# Mutating a helical minibinder against a Prevotella YhcR domain protein

The target is an endonuclease YhcR N-terminal domain-containing protein from unclassified Prevotella.

Target sequence: MKTIKPLLLALTALIAACEKISIPDDGRQPQTEKTDDYDWKETFDIDSTEQRCLTVSEAIETDIGTVITVRGYIVGSTRRNMRNAKFRPPFDGKSAIILSDLKLTECEGFYMDELLPVCINDFTQHQDRLNLVDNPQLFERQITITGMKAIYLGQPGIKPLIWHDLTE

Starting binder: QKSFEEQMADLMANIEELMEKIAQELQDFLNNEDDEKKRKKAMKKIKKYLKYMIITIRLMIRKAKKQ

Modelled complex:
């Protein structure tokens, strides 16, 4: 009850701010530039989200902008770019984990195009629970995540991460 | 596996975090009339957080439909 009213008020004000992206105008309207008619519905249509849980390899092939659910092994962490990735303890970097269909013990090494970087720092919950610096016991565990397919760290990845489940 | 209530609580916590971030950025936008760079940066973040909120809410609705 009480927590919902402030959230609704902030959301209403935010919608007004987004519609008035050129709000700084002083009432003497300069030329309106191009329309800002973003198609928010198609960009965020989660009802078209893949219901099947994808492998990492399938997620890599999925179209950018699609919200997907992926299951894979947590095989590493990185900072800033994939060339800095760490696939063995000790890990550094709390902003990303890396998913793979195979653990290192199940392959000769990782090819970059078989790895799925996942941005975990957009929400405190995901960053705190999933970073390999504070949670090294997660290394090589299987995780199921839901998030948006995007170009992240220079390759196909997940940003934002919306939901995760480690109980499998 | 997480129960439905646990899943909703996790997603609601993310919504609350987004609302707090949006409120802060909106305040920064409104308080910086003379700094166009800061206003554009705040608005870019607000658009991002709105996108994340919509995705999260729709995921909550989908999970509720499967309940």
């Amino acid at each position: 009850m009480k927590t919902i009213k402030p959230l609704l008020l902030a959301l209403t004000a935010l919608i007004a701010a987004c519609e008035k992206i050129s709000i700084p105008d002083d009432g003497r309207q300069p030329q309106t530039e191009k329309t800002d008619d973003y198609d928010w519905k198609e960009t965020f249509d989660i009802d078209s989200t893949e219901q099947r849980c994808l492998t990492v390899s399938e997620a890599i092939e999925t179209d950018i902008g699609t919200v997907i659910t992926v299951r894979g092994y947590i095989v590493g962490s990185t900072r800033r770019n994939m060339r800095n990735a760490k696939f063995r303890p000790p890990f550094d970097g709390k902003s990303a984990i890396i998913l793979s269909d195979l653990k290192l013990t199940e392959c000769e090494g990782f090819y970059m195009d078989e790895l799925l970087p996942v941005c975990i720092n957009d929400f405190t919950q995901h960053q705190d629970r999933l970073n390999l610096v504070d949670n090294p016991q997660l290394f090589e565990r299987q995780i199921t995540i839901t998030g948006m397919k995007a170009i992240y760290l220079g390759q196909p990845g997940i940003k934002p991460l919306i939901w995760h489940d480690l109980t499998e | 596996q997480k129960s439905f209530e646990e899943q909703m609580a996790d997603l609601m916590a993310n919504i609350e975090e987004l609302m707090e971030k949006i409120a802060q950025e909106l305040q920064d936008f409104l308080n910086n009339e003379d700094d166009e760079k800061k206003r554009k940066k705040a608005m870019k973040k607000i658009k991002k957080y709105l996108k994340y909120m919509i995705i999260t809410i729709r995921l909550m609705i989908r999970k509720a439909k499967k309940q």

All structures and effects here are computed predictions, and none has been confirmed by experiment.

## Trial 1: E17T and L50W

Prediction: E17T with L50W in the binder weakens binding sharply. In the first helix, E17 packs against the target's F123 and T124 and hydrogen-bonds to T124, whereas the shorter threonine keeps only F123. In the second helix, W50 trades target L14 for I15. Losing the hydrogen bonds is a plausible cause, although the bulky tryptophan could contribute. The starting binder remains the parent sequence.

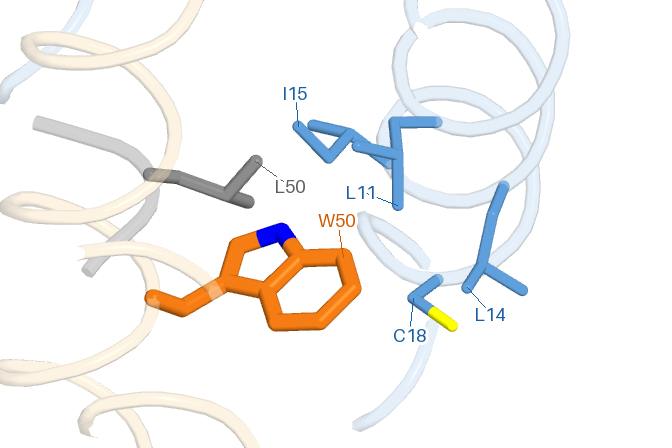
L50W near target L11, L14, I15 and C18, with the old side chain gray, the new one orange and target residues blue. Dashes in these pictures mark polar contacts in a single prediction; the text follows the consensus of the predictions, so the two can differ.

## Trial 2: Q7M and E17A

Q7M with E17A probably impairs binding severely. M7 rests on the target's W163 just as glutamine does, but A17 cannot bond to T124 and only grazes F123. The binder shifts, and its N14 loses a hydrogen bond to target H126. Both large drops so far remove the carboxylate at 17, which suggests it anchors the first helix.

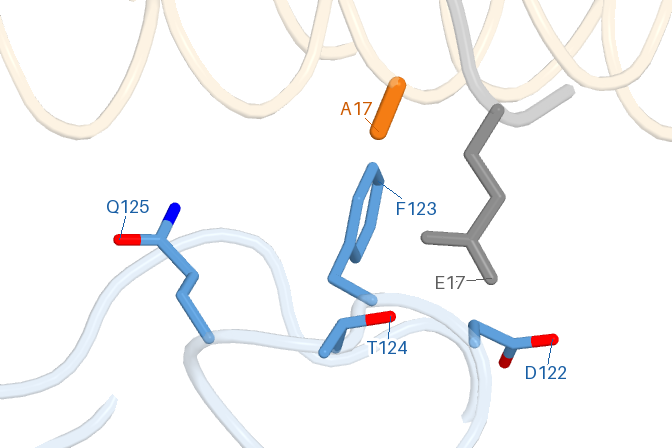
E17A beside target D122, F123, T124 and Q125.

## Trial 3: M19I and I55M

The M19I/I55M form of the binder is predicted to grip the target more tightly. I19 gives up the first helix's contacts with target L7 and L11. In the second helix, M55 keeps target V67 and M148 while exchanging F44 and I162 for P160. Further along, binder K65 gains a hydrogen bond to the target's I46 backbone, and K66 a salt bridge with E50.

Flexible, unbranched methionine may let this helix settle better, but the two mutations are not separated here. Both enter the parent sequence.

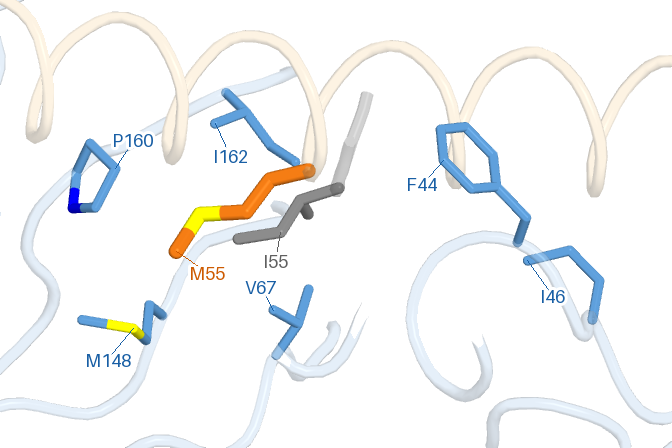
I55M among target F44, I46, V67, M148, P160 and I162.

## Trial 4: K2D and K21L

K2D with K21L is expected to weaken binding. In the binder's opening loop, K2 sits near the like-charged target R129 but hydrogen-bonds to the H164 backbone. Aspartate loses that bond and meets another like charge, target D165. Leucine at 21 cannot replace lysine's bond to the target's D122 backbone. The binder shifts, and the new K65 and K66 interactions disappear. Neither mutation is kept.

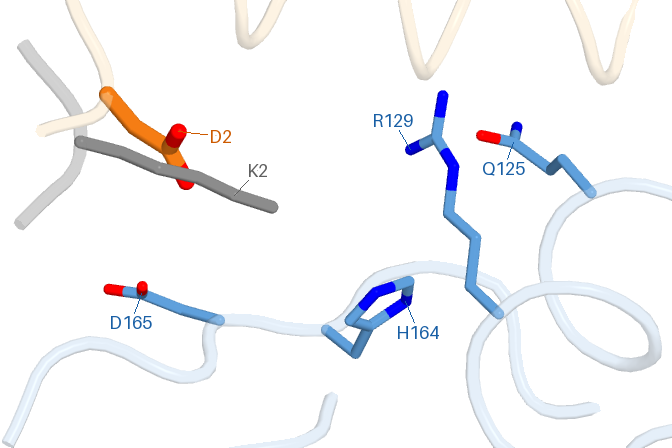
K2D near target Q125, R129, H164 and D165.

## Trial 5: Y52D and K63L

Y52D with K63L probably costs a great deal of binding strength. The Y52 ring in the second helix covers the target's D122, F123 and P160, while aspartate reaches only P160. L63 also loses lysine's contact with target W163. I suspect position 52, where a broad aromatic surface gives way to a small negative group near an acidic target residue.

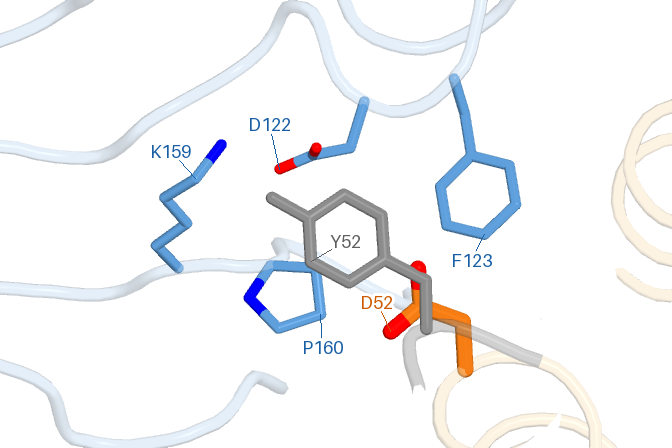
Y52D beside target D122, F123, K159 and P160.

## Trial 6: N14D, K47H, M55Q and R58L

The binder carrying N14D, K47H, M55Q and R58L is predicted to hold the target far less tightly. N14 hydrogen-bonds to target Q125, H126 and the I162 backbone. Aspartate, lacking the amide's donor group, keeps only the Q125 bond. Q55 puts a polar group against the greasy V67, M148 and I162, and L58 loses arginine's bond to the T43 backbone. New contacts from H47 to target I15 and E19 evidently do not compensate, though no single mutation can be blamed.

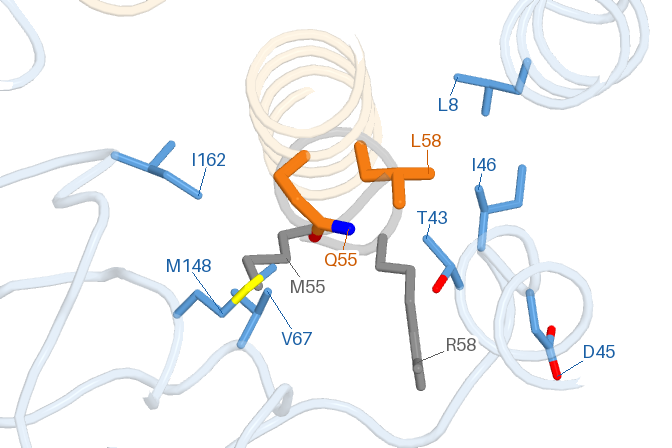
M55Q and R58L among target L8, T43, I46, V67, M148 and I162.

## Trial 7: E17D, L30F, K51I and R58T

Prediction: E17D, L30F, K51I and R58T together leave binding about as it is. D17 preserves the hydrogen bonds to target T124, consistent with the carboxylate mattering more than side-chain length. Position 30 stays off the interface, and I51 only brushes the target. T58 loses arginine's contacts with target T43 and I46, so these look dispensable in this combination. The parent sequence is unchanged.

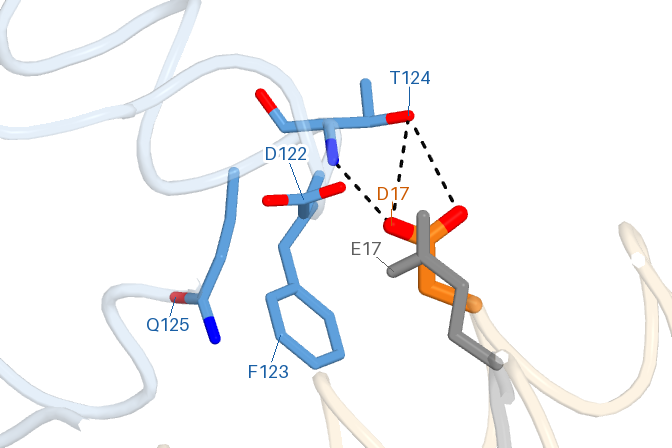
E17D beside target D122, F123, T124 and Q125.

## Trial 8: L30V and M55I

L30V with M55I probably impairs binding. Neither residue at 30 has a steady target contact, which points toward 55. Isoleucine touches target M148 and I162 but loses V67 and P160, and the binder's I61 and K65 both let go of target I46. This supports methionine at 55, although L30V could affect the binder's own fold.

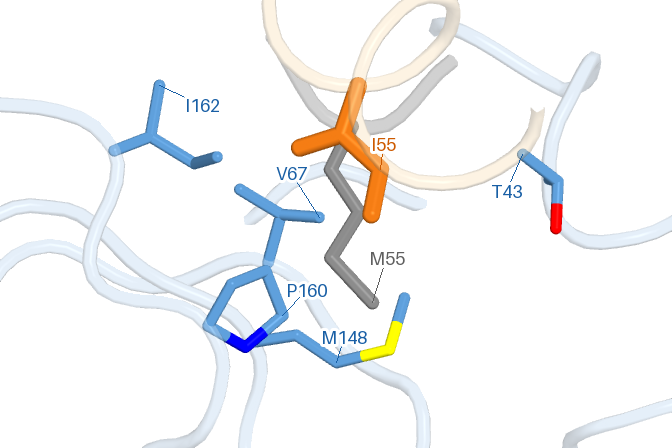
M55I among target T43, V67, M148, P160 and I162.

## Trial 9: E17D, I22A, R62Y and A64K

The E17D/I22A/R62Y/A64K form is expected to grip less tightly. D17 still bonds to target T124 but leaves F123. Y62 replaces arginine's hydrogen bond to target Q51 with one to its backbone and adds packing on I46. Neither A22 nor K64 makes steady contact, and the binder shifts. These contacts offer no clear explanation, though shrinking I22 might loosen the binder's own core.

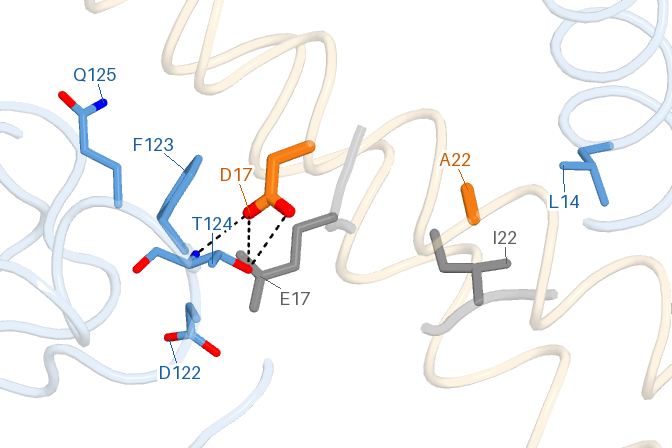
E17D and I22A with target L14, D122, F123, T124 and Q125.

## Trial 10: M55I and A64W

M55I with A64W in the binder lowers predicted affinity. W64 finds no steady partner, where alanine only grazes target M1. I55 packs against target F44, V67, M148 and I162, yet the binder moves and its I61 and K65 again lose target I46. How position 55 seats the helix may matter more than how much it touches.

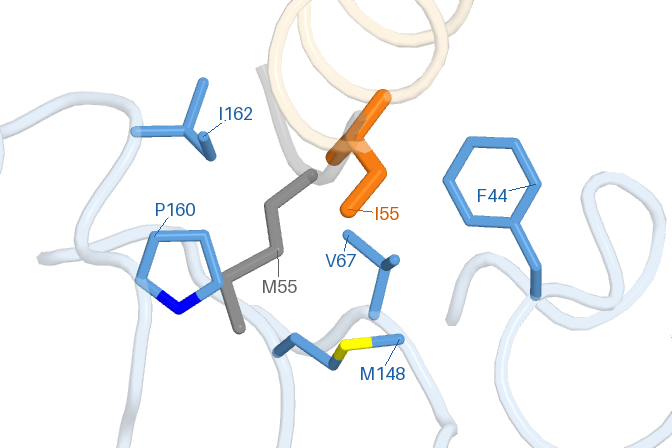
M55I among target F44, V67, M148, P160 and I162.

## Trial 11: R39L, M55I, K63T and A64V

R39L, M55I, K63T and A64V together probably weaken binding. L39 and V64 have no steady target contacts. I55 swaps target V67 and P160 for F44 and I162, while both T63 and the unchanged L59 lose target W163. Every return to isoleucine at 55 has now fared worse, though always alongside other mutations.

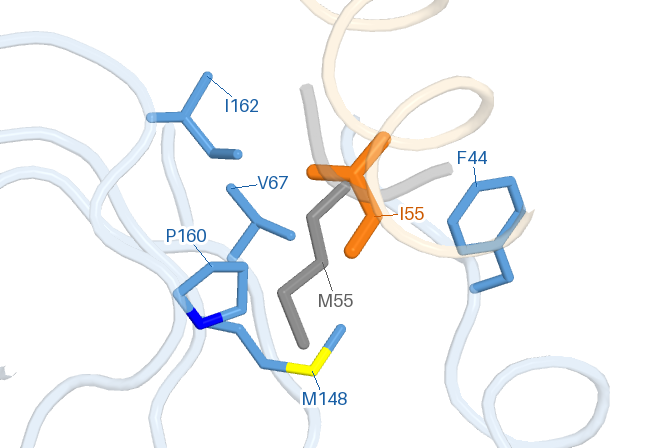
M55I with target F44, V67, M148, P160 and I162.

## Trial 12: N14M and L50I

The N14M/L50I binder is modelled as holding on less tightly. M14 packs against the target's F123, Q125, H126 and I162 but makes none of asparagine's hydrogen bonds. I50 loses target I15 and only skims L14. The site around 14 seems to need polar partners as well as filling, although the poorer packing at 50 may share responsibility.

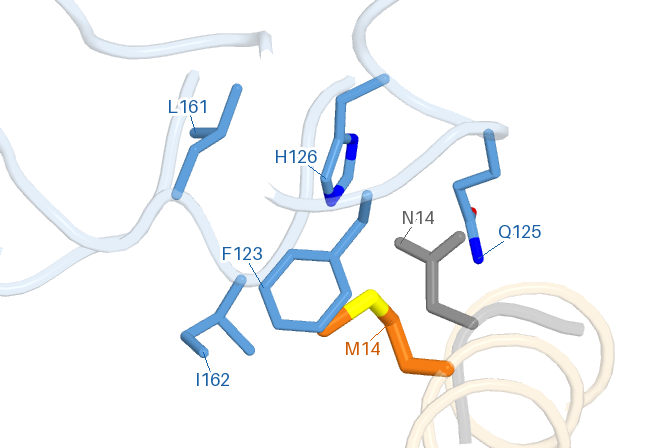
N14M among target F123, Q125, H126, L161 and I162.

## Trial 13: Y52W, I54L, K63L and K66Q

Y52W, I54L, K63L and K66Q leave predicted binding essentially unchanged. W52 covers the same target D122, F123 and P160 as tyrosine, and L54 gains target L11 and I15. Meanwhile, L63 scarcely reaches W163, and Q66 loses the salt bridge to E50. Gains and losses may cancel, and nothing is carried forward. Tolerance of K63L here makes Y52D the likelier culprit in trial 5.

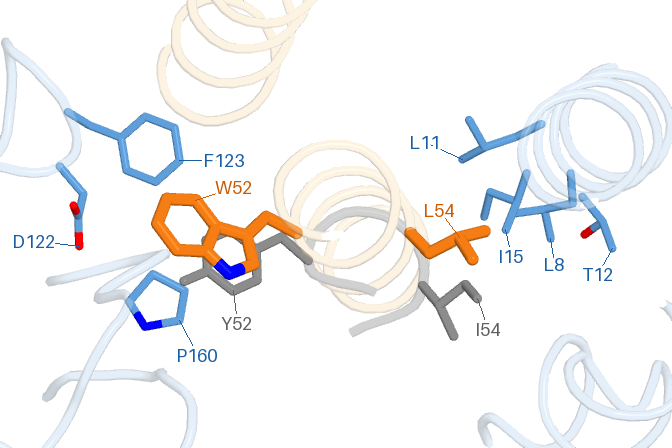
Y52W and I54L with target L11, I15, D122, F123 and P160.

## Trial 14: L18F, Y52V, I54N and T56F

L18F, Y52V, I54N and T56F together probably impair binding drastically. The model cannot place this binder reliably, so the new contacts are unknown. In the parent sequence, L18 and Y52 both pack against target F123, T56 grazes I162, and I54 has no steady partner. Removing one ring while adding two nearby could disrupt that packing, but this is conjecture.

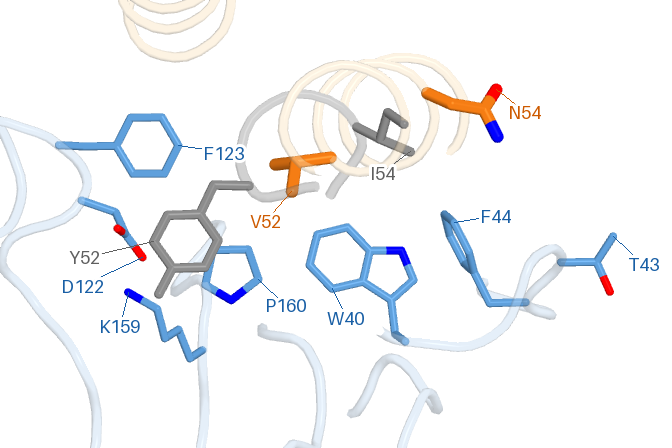
Y52V and I54N with target T43, F44, D122, F123 and P160.

## Trial 15: K2W, D10E, L18Y and M43L

The K2W/D10E/L18Y/M43L form is predicted to grip about as tightly as the parent sequence, which stays in place. W2 trades the bond to target H164 for packing on W163. E10 retains the salt bridge to R129 and also reaches W163, while L43 picks up target I23. Y18 keeps F123 and bonds to the D122 backbone, so a ring can fit here. However, binder N14 and K21 each lose a hydrogen bond to the target's backbone, perhaps offsetting the gains.

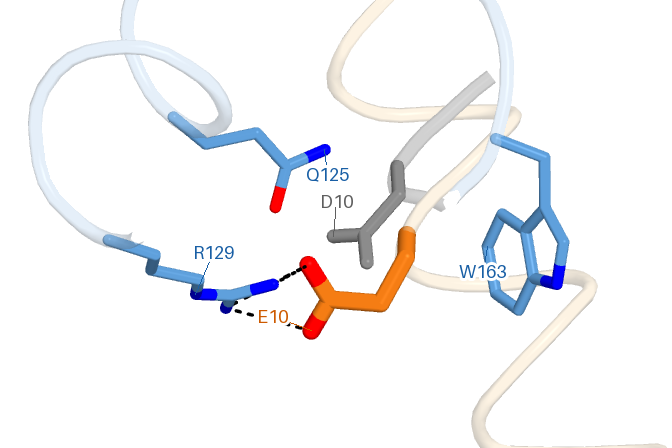
D10E near target Q125, R129 and W163.

## Trial 16: A13E, K21R, Y52W and T56I

Prediction: A13E, K21R, Y52W and T56I together strengthen binding. Where alanine only brushes target Q125, E13 forms a salt bridge with R129. Replacing threonine's hydroxyl with hydrocarbon lets I56 pack against target F123 and I162. R21 keeps the bond to the D122 backbone, and W52 keeps tyrosine's partners. The new contacts make 13 and 56 the likeliest contributors, though neither is tested alone. All four mutations join the parent sequence.

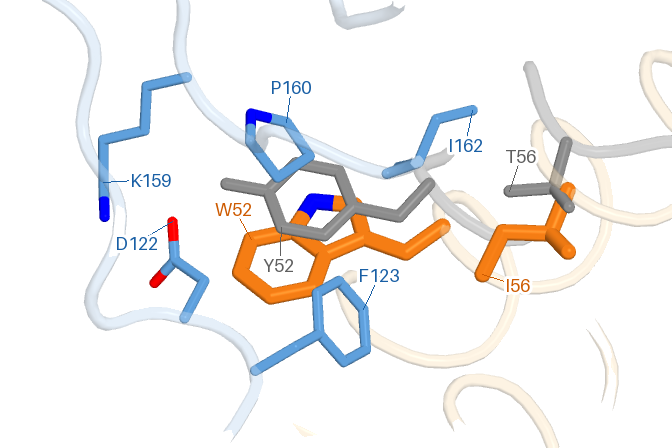
Y52W and T56I beside target D122, F123, K159, P160 and I162.

## Trial 17: N14F, E17I, I61V and R62H

N14F, E17I, I61V and R62H together probably reduce binding. F14 and I17 still pack against target F123, but the hydrogen bonds from both positions vanish, as does binder D10's salt bridge to R129. The smaller V61 loses target I4 and I46, and H62 exchanges a bond to the D47 backbone for packing on Q51. Again, hydrophobic contact appears a poor substitute for the first helix's polar network.

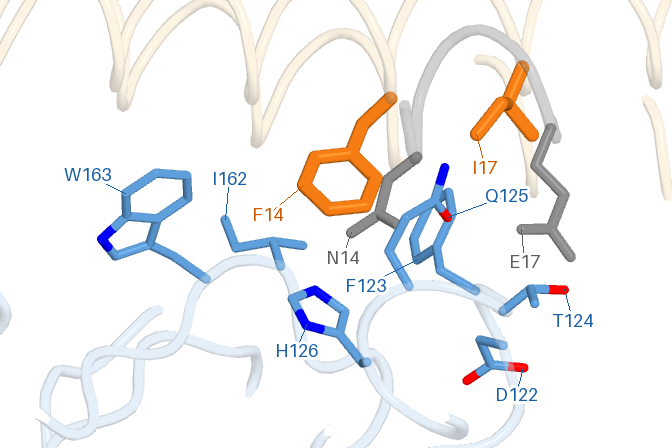
N14F and E17I among target F123, T124, Q125, H126, I162 and W163.

## What this target wants from a binder

The best design comes from trial 16 and carries A13E, M19I, K21R, Y52W, I55M and T56I. It has a confidently modelled interface and is predicted to bind better than the starting binder.

Its sequence: QKSFEEQMADLMENIEELIERIAQELQDFLNNEDDEKKRKKAMKKIKKYLKWMIMIIRLMIRKAKKQ

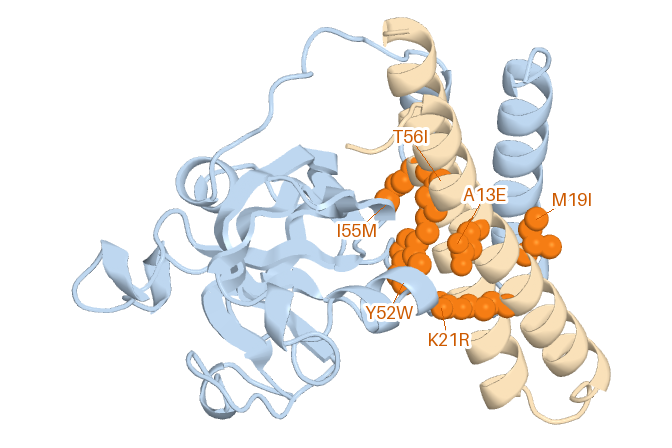
The final complex, with the target pale blue, the binder pale orange and side chains that differ from the start as orange spheres.

On the binder's first helix, the predictions favor polar partners for the target: asparagine at 14 for Q125, H126 and the I162 backbone, a carboxylate at 17 for T124, and acidic residues at 10 and 13 for R129. Lysine or arginine at 21 can bond to the D122 backbone.

On the second helix, they favor an aromatic ring at 52 over the target's F123 and P160, methionine at 55 against V67 and M148, and isoleucine at 56 against F123 and I162. Binder L59 and I61 extend this hydrophobic face to target W163 and I46, while positions 58, 63 and 66 appear more forgiving.

The predictions argue against losing the hydrogen bonds at binder positions 14 and 17, putting a small residue at 52, or using isoleucine or glutamine at 55. Since every trial combines mutations, each of these preferences remains an inference.